# Fitting an antibody Fv to the helices and loops of VP2129

The site on UPF0352 protein VP2129, from Vibrio parahaemolyticus serotype O3:K6, posed a problem of mixed chemistry. Hydrophobic side chains lay among charged and polar ones, so a binder had to cover greasy surface without stranding groups that need water or a partner.

Target sequence: MPITSKYTDEQVEKILAEVALVLEKHAASPELTLMIAGNIATNVLNQRVAASQRKLIAEKFAQALMSSLETPKTH

Starting Fv: VH: QVELVQSGAEVKKPGESLKISCKGSGYTFWGDLIGWVRQAPGKGLEWMGEINLNDGKTEYSPSFQGQVTISADKSISTAYLQWSSLKASDTAMYYCARFDIFGLELDYWGQGTLVTVSS VL: DIALTQPASVSGSPGQSITISCTGTSSNIGGESFVSWYQQHPGKAPKLMIYEVSKRPSGVSNRFSGSKSGNTASLTISGLQAEDEADYYCSSYDISLRLIVFGGGTKLTVL

Predicted starting complex, target first:
Amino acid sequence: MPITSKYTDEQVEKILAEVALVLEKHAASPELTLMIAGNIATNVLNQRVAASQRKLIAEKFAQALMSSLETPKTH
Amino acid sequence: QVELVQSGAEVKKPGESLKISCKGSGYTFWGDLIGWVRQAPGKGLEWMGEINLNDGKTEYSPSFQGQVTISADKSISTAYLQWSSLKASDTAMYYCARFDIFGLELDYWGQGTLVTVSS
Amino acid sequence: DIALTQPASVSGSPGQSITISCTGTSSNIGGESFVSWYQQHPGKAPKLMIYEVSKRPSGVSNRFSGSKSGNTASLTISGLQAEDEADYYCSSYDISLRLIVFGGGTKLTVL
Repeated sequence: MPITSKYTDEQVEKILAEVALVLEKHAASPELTLMIAGNIATNVLNQRVAASQRKLIAEKFAQALMSSLETPKTH
Repeated sequence: QVELVQSGAEVKKPGESLKISCKGSGYTFWGDLIGWVRQAPGKGLEWMGEINLNDGKTEYSPSFQGQVTISADKSISTAYLQWSSLKASDTAMYYCARFDIFGLELDYWGQGTLVTVSS
Repeated sequence: DIALTQPASVSGSPGQSITISCTGTSSNIGGESFVSWYQQHPGKAPKLMIYEVSKRPSGVSNRFSGSKSGNTASLTISGLQAEDEADYYCSSYDISLRLIVFGGGTKLTVL
């Protein structure tokens, strides 16, 4: 059996719900929300990720974002 | 929690095709990749390549480029490893594992699928 | 072709400490690169024992510790027990090749 579990679905969903409430409280636009998310990601990479690994992990983060977007249907 | 369940053992002859599977259960963390690892009898672990389950994008180790096909079915959270024509040298244990892009490690492993190719 | 170098075998007596080395290059072990270690008992899947050089997953005994210096990583097992008898693999992500690399594996025998 695996001995590690980094995150549960419940943990992630709870934190996301709390973040959503903060954004609603401040009436954050989609543009402001994306700016906040970008600053959080950048701060984590600069503060918690070793310099030699930042570009690699940032590239994989960007790939994960792109792969999570819904693809428009072709005509 | 996260679980990777692989398809059962296979006994095949050279020249036959084969597709084995690795199903992830119940987990929706984006950014996860599934990797494939080969272990020939009595030998060490070899990285074969990885796939993103959401978009099907693959990256292969040079040693395995063109030798196998890694694919996915997003709708059932399943990754596949496929040979069009098996060789006796493909006899090995094949593991799938979740590649954590933030830690750059393999934190969950499937139970393995033994593939035996003999004439 | 591209593998991290480990001793083929090591042995120790119950209660002793042993260390398994893993040597690579500046693109996979050196610098601030992450290193992980896997334990594999016969017939079982590998299990992550150490990640990010020296961190232990939840549920892994503190008898297991990791470190590195230069291009060599080390796994140390203190208070050796019979159940520690297994194969151990080091691994890292090689930034030049953009892929996971493994060591050749070390068979630990507890005598």

All structures and binding effects here were computed, not measured, and may be mistaken. HC and LC mark the binder's heavy and light chains, and residues without either label belong to the target. Numbering runs sequentially along each chain.

## CDR-H3 and the neighbouring loops

The first candidate combined HC p.Lys57Arg in CDR-H2, HC p.Gly103Ser in CDR-H3 and LC p.Ile95Leu in CDR-L3. Modelled with the target, it seemed just as poor a binder as the starting design. Neither settled into a credible orientation, leaving no contacts to interpret, and the swaps were dropped.

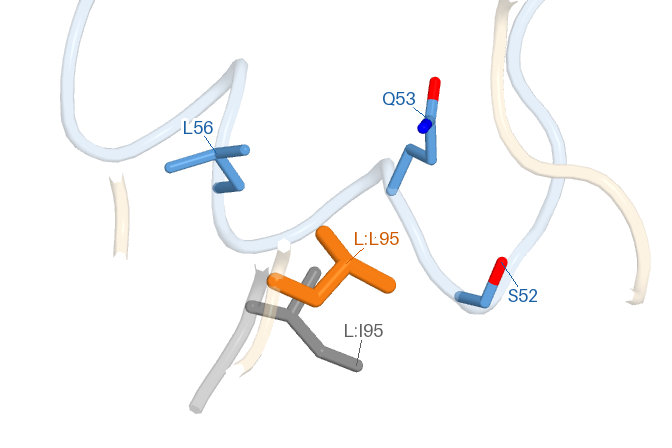
LC p.Ile95Leu is shown near target Ser52, Gln53 and Leu56, with the old side chain gray, the new one orange and target residues blue. Only one of the repeated predictions is pictured each time, with dashes for its possible hydrogen bonds; a bond that most other predictions lack is treated as absent in the text.

The next candidate joined HC p.Gly103Ser and HC p.Glu105Asp in CDR-H3 with LC p.Glu32Asp and LC p.Ser33Gly in CDR-L1. According to the model, these likely enhanced binding, and this became the current lead. A defined pose emerged in which target Lys6 made a hydrogen bond with HC Ser103 and a salt bridge with HC Asp105. LC Asp32 rested against Ala50, while LC Gly33 grazed Ser52 and Gln53. A hydroxyl and a carboxylate suit a lysine's ammonium group and may have anchored the pose, though no swap was isolated.

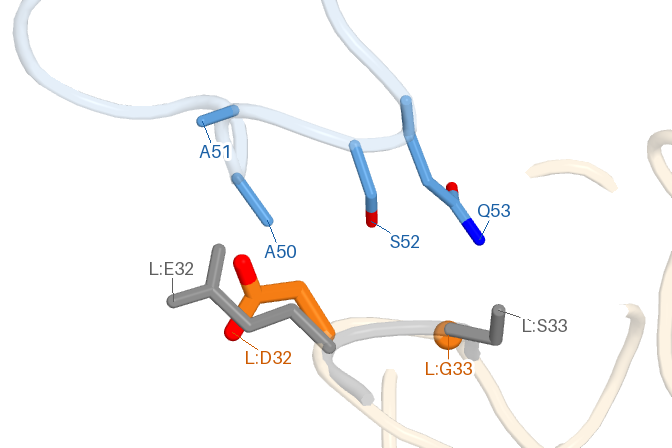
LC p.Glu32Asp and LC p.Ser33Gly are shown with target Ala50, Ala51, Ser52 and Gln53.

## CDR-H1 and CDR-H2 along the helices

With HC p.Thr28Ser, HC p.Asp32Tyr and HC p.Lys57Arg, the binder showed a predicted gain in affinity over the current lead, and all three were kept. In CDR-H1, HC Ser28 only skimmed Asp9, where threonine had packed and made a backbone hydrogen bond. HC Tyr32 just reached Tyr7, whereas aspartate had lacked a stable partner. HC Arg57 lay against Gln63, which lysine had merely brushed. The unchanged HC Phe29 also settled onto Asp9, Val12 and Glu13, so the benefit may have come partly from reseating the loop.

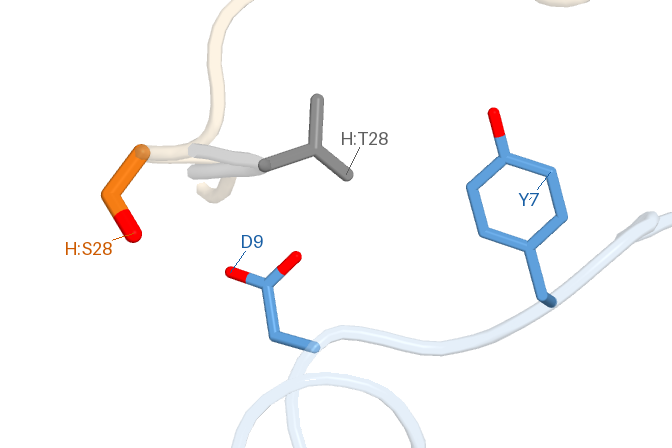
HC p.Thr28Ser is shown beside target Tyr7 and Asp9.

For the candidate carrying HC p.Tyr27Ser, HC p.Asn54Leu and HC p.Arg57Ser, computed binding was slightly weaker than that of the current lead, which stayed. HC Ser27 turned a glancing contact with Asp9 into a hydrogen bond, and HC Leu54 reached Ser68 as well as asparagine's partner, Ser67. However, HC Ser57 let go of Gln63, and HC Phe29 lost its packing. Those losses plausibly outweighed the gains, since exposed hydrogen bonds compete with water.

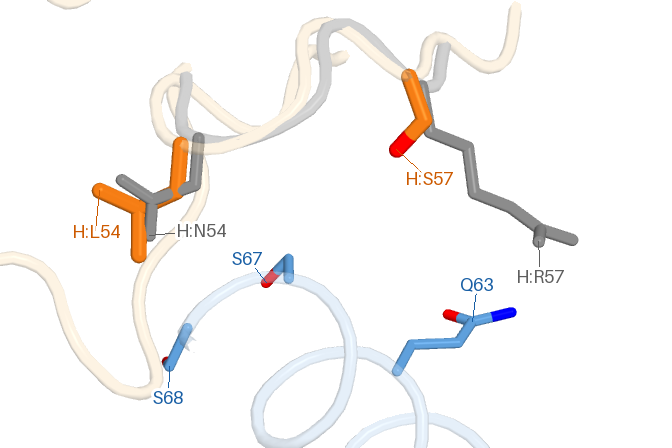
HC p.Asn54Leu and HC p.Arg57Ser are shown with target Gln63, Ser67 and Ser68.

The variant with HC p.Trp30Phe and HC p.Asp55Asn, modelled in the complex, seemed about the same as a binder and was not adopted. HC Phe30 covered Phe61, Ala64 and Leu65 as tryptophan had, and HC Asn55 kept aspartate's contact with Ser67. Elsewhere, HC Phe102 gained packing against Ile57 while HC Arg57 lost it against Gln63. The smaller ring appeared sufficient for this hydrophobic patch.

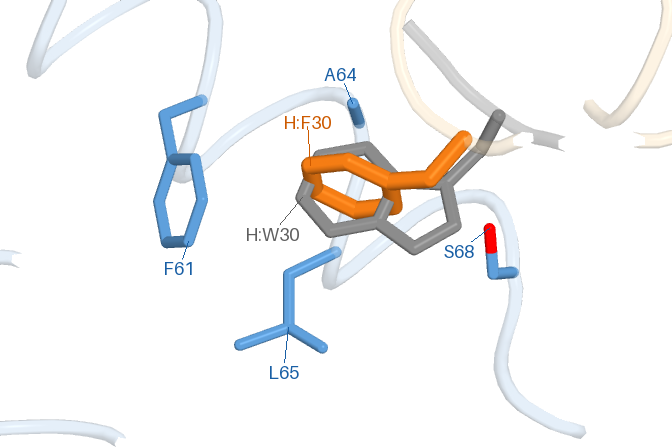
HC p.Trp30Phe is shown against target Phe61, Ala64, Leu65 and Ser68.

The lone reversion HC p.Tyr32Asp likely diminished binding, by the model's account, so tyrosine stayed. Aspartate traded a faint touch on Tyr7 for a salt bridge with Lys73, but HC Phe29 lost Glu13 and Leu16, and HC Leu104 lost Leu56. Tyrosine may therefore have mattered mostly by supporting packing elsewhere.

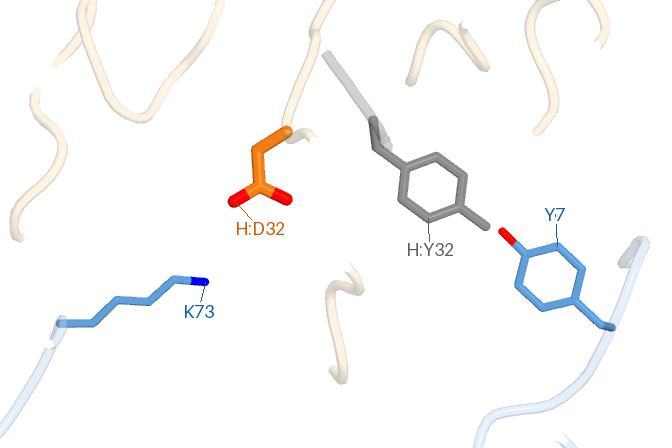
HC p.Tyr32Asp is shown with target Tyr7 and Lys73.

## The light-chain loops and the hydrophobic face

Another candidate carried HC p.Tyr32Val, HC p.Arg57Gln, LC p.Phe34Tyr and LC p.Ser58Asn. Compared with the current lead, it showed a large predicted loss of affinity and was discarded. It could no longer be placed reliably on the target. Previously, HC Tyr32 had grazed Tyr7, HC Arg57 had met Gln63, LC Phe34 had leaned on Gln53, and LC Ser58 in CDR-L2 had hydrogen-bonded to the backbone of Ser5. Which disruption mattered could not be determined.

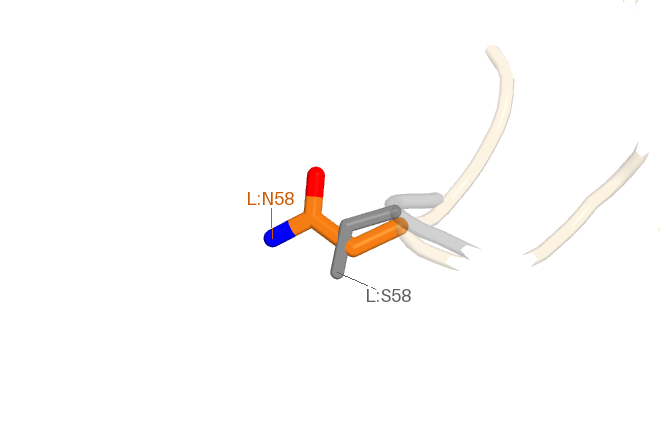
LC p.Ser58Asn is shown with the old binder laid onto the new pose and no target residue near enough to draw.

For LC p.Gly31Ala together with LC p.Ile95Leu, predicted binding was stronger than that of the current lead, and both were carried forward. Glycine had made no lasting contact, but LC Ala31 formed backbone hydrogen bonds to Ser52 and Gln53. Alanine restricts backbone freedom and may have steadied CDR-L1. LC Leu95 packed against Leu56, where isoleucine had only brushed that residue and Ser52. LC Phe34, meanwhile, came away from Gln53.

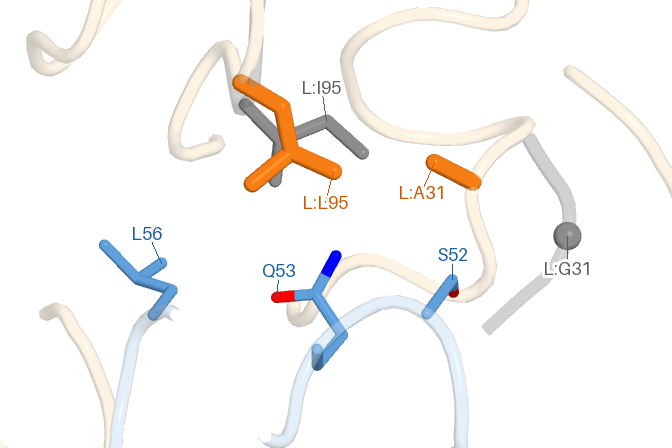
LC p.Ile95Leu and LC p.Gly31Ala are shown with target Ser52, Gln53 and Leu56.

HC p.Trp30Phe then returned alongside LC p.Ile100Leu in CDR-L3. The modelled variant seemed a stronger binder and became the current lead. HC Phe30 retained Phe61, Ala64 and Leu65 but gave up Ser68, while neither side chain at LC position 100 engaged the target. HC Ser28 lost a backbone hydrogen bond to Asp9, and HC Phe102 and HC Leu104 closed onto Ile57. Burying that isoleucine could explain the gain, but neither swap could claim it alone, particularly as the phenylalanine had earlier been part of a neutral pair.

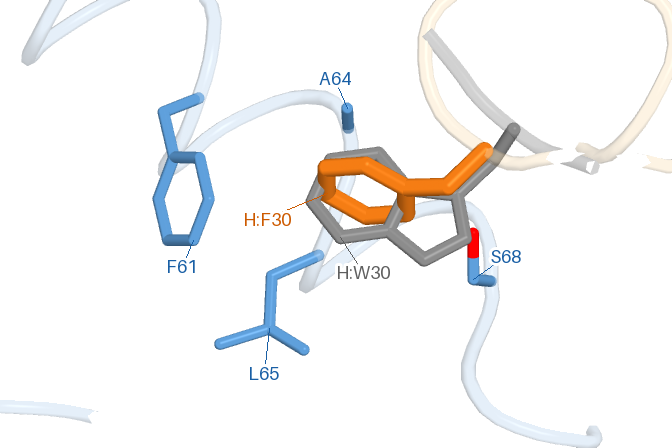
HC p.Trp30Phe is shown beside target Phe61, Ala64, Leu65 and Ser68.

LC p.Ala31Leu with LC p.Tyr93Gln likely reduced binding, the model suggested, and neither was kept. LC Leu31 lost the backbone bonds to Ser52 and Gln53. In CDR-L3, LC Gln93 still met Leu56 but no longer Lys60, whose long aliphatic stem suits an aromatic neighbour. CDR-H3 also released Ile57. Either the added bulk or the missing ring could have been responsible.

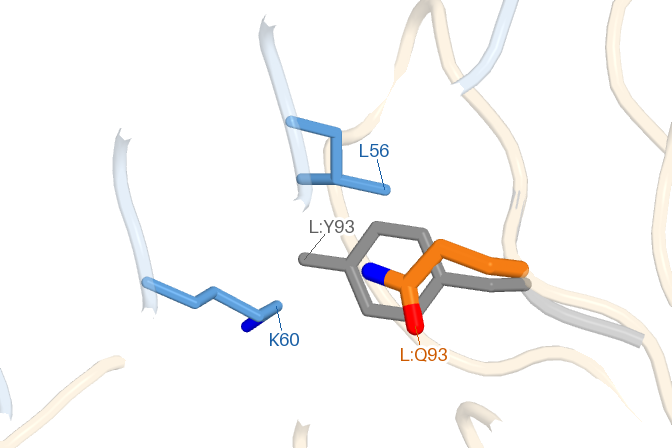
LC p.Tyr93Gln is shown with target Leu56 and Lys60.

## The target's N-terminal region and the Ser52 edge

The binder bearing HC p.Phe29Ser and HC p.Asp100Leu showed a computed loss of affinity against the current lead and was set aside. HC Ser29 hydrogen-bonded to Asp9 in place of the ring's broad contact with Asp9, Val12 and Glu13. In CDR-H3, HC Leu100 lay against Tyr7 but forfeited aspartate's salt bridge to Lys6. Both trades looked costly, although their shares could not be separated.

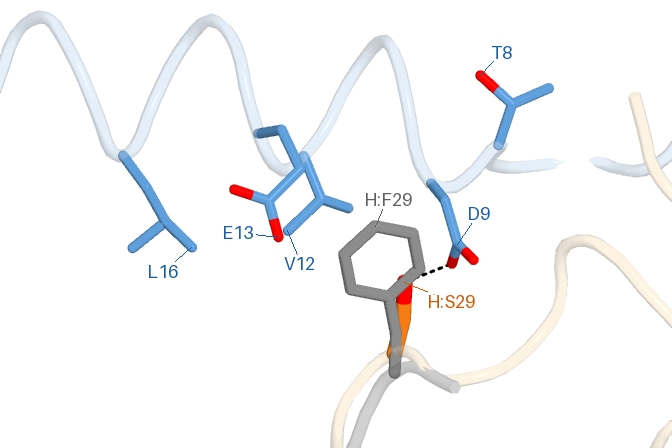
HC p.Phe29Ser is shown with target Thr8, Asp9, Val12, Glu13 and Leu16.

When LC p.Ala31Gly was assessed alone, predicted binding was weaker than that of the current lead, so alanine remained. The backbone bonds to Ser52 and Gln53 vanished and HC Leu104 left Ile57, although LC Phe34 regained Gln53. Since leucine had also lost those bonds, alanine probably offered a useful balance, stiffer than glycine yet small enough to fit.

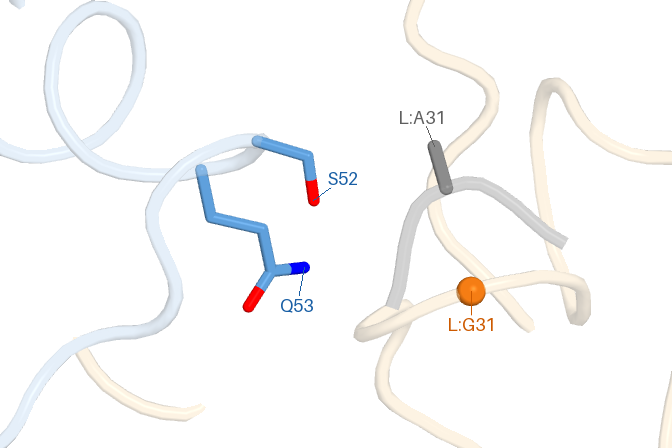
LC p.Ala31Gly is shown beside target Ser52 and Gln53.

The HC p.Tyr108Val variant, modelled with the target, seemed a slightly stronger binder and became the current lead. This CDR-H3 tyrosine had hydrogen-bonded to the backbone of Thr4, whereas valine made no persistent contact. HC Asp100 also lost its packing against Lys6, though their salt bridge survived. The contacts did not explain the improvement.

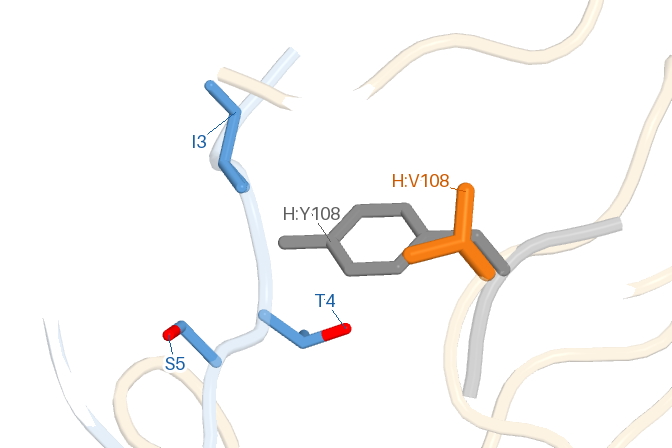
HC p.Tyr108Val is shown with target Ile3, Thr4 and Ser5.

A further candidate combined HC p.Phe29Ser, HC p.Arg57Lys, LC p.Ala31Gly and LC p.Asp32Glu. By the model's estimate, these likely weakened binding greatly, and none was retained. HC Ser29 lost the patch around Val12, LC Gly31 lost the backbone bonds, and HC Lys57 only skimmed Gln63 and Ser67, without arginine's hydrogen bond to Gln63. LC Glu32 kept Ala50 and added hydrogen bonds to Ser52. However, the salt bridge from HC Glu50 to Lys60 and the bonds from LC Ser58 to Ser5 disappeared, suggesting a disturbance across the interface.

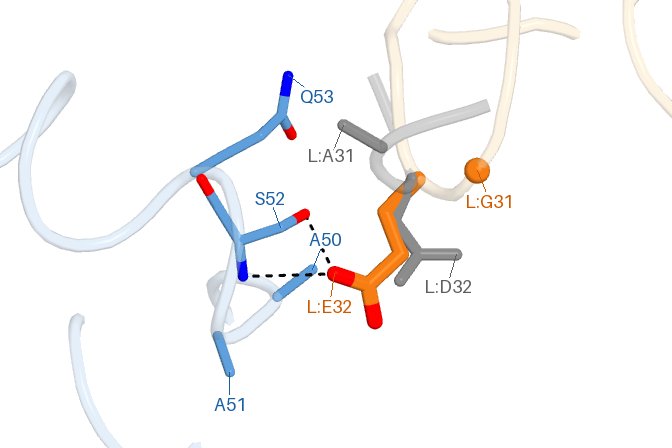
LC p.Asp32Glu and LC p.Ala31Gly are shown with target Ala50, Ala51, Ser52 and Gln53.

## The interface as a whole

The best design overall was the lead that acquired HC p.Tyr108Val. It was predicted to bind far better than the start, with moderate confidence in its interface.

Final Fv: VH: QVELVQSGAEVKKPGESLKISCKGSGYSFFGYLIGWVRQAPGKGLEWMGEINLNDGRTEYSPSFQGQVTISADKSISTAYLQWSSLKASDTAMYYCARFDIFSLDLDVWGQGTLVTVSS VL: DIALTQPASVSGSPGQSITISCTGTSSNIGADGFVSWYQQHPGKAPKLMIYEVSKRPSGVSNRFSGSKSGNTASLTISGLQAEDEADYYCSSYDLSLRLLVFGGGTKLTVL

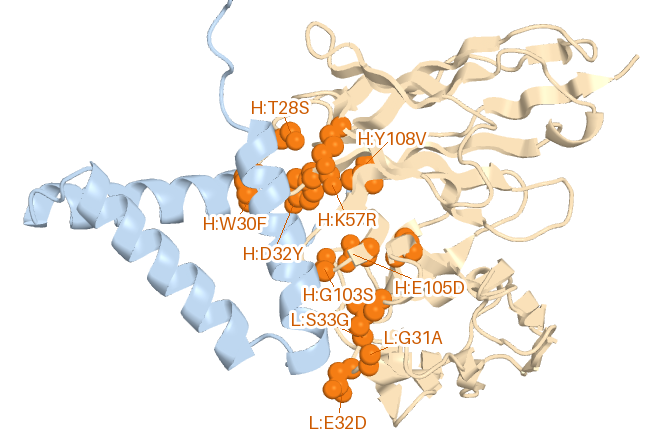
The whole final complex is shown with the target pale blue, the binder pale orange and side chains that differ from the start as orange spheres.

The predictions favored hydrophobic cover for the helices: HC Phe29 over Val12, an aromatic ring at HC position 30 against Phe61, Ala64 and Leu65, HC Phe102 and HC Leu104 around Ile57, and LC Tyr93 and LC Leu95 on Leu56. Around this they favored complementary polar groups, with HC Asp100, HC Ser103 and HC Asp105 at Lys6, HC Glu50 at Lys60, LC Arg98 at Glu59, HC Arg57 at Gln63 and LC Ser58 along the backbone of Ser5.

Single swaps gave the clearest preferences: alanine over glycine at LC position 31, tyrosine over aspartate at HC position 32 and, slightly, valine over tyrosine at HC position 108. The rest was inferred from contacts and grouped swaps. The main trade to avoid was giving up helix packing for a new hydrogen bond or salt bridge, which repeatedly accompanied weaker predicted binding.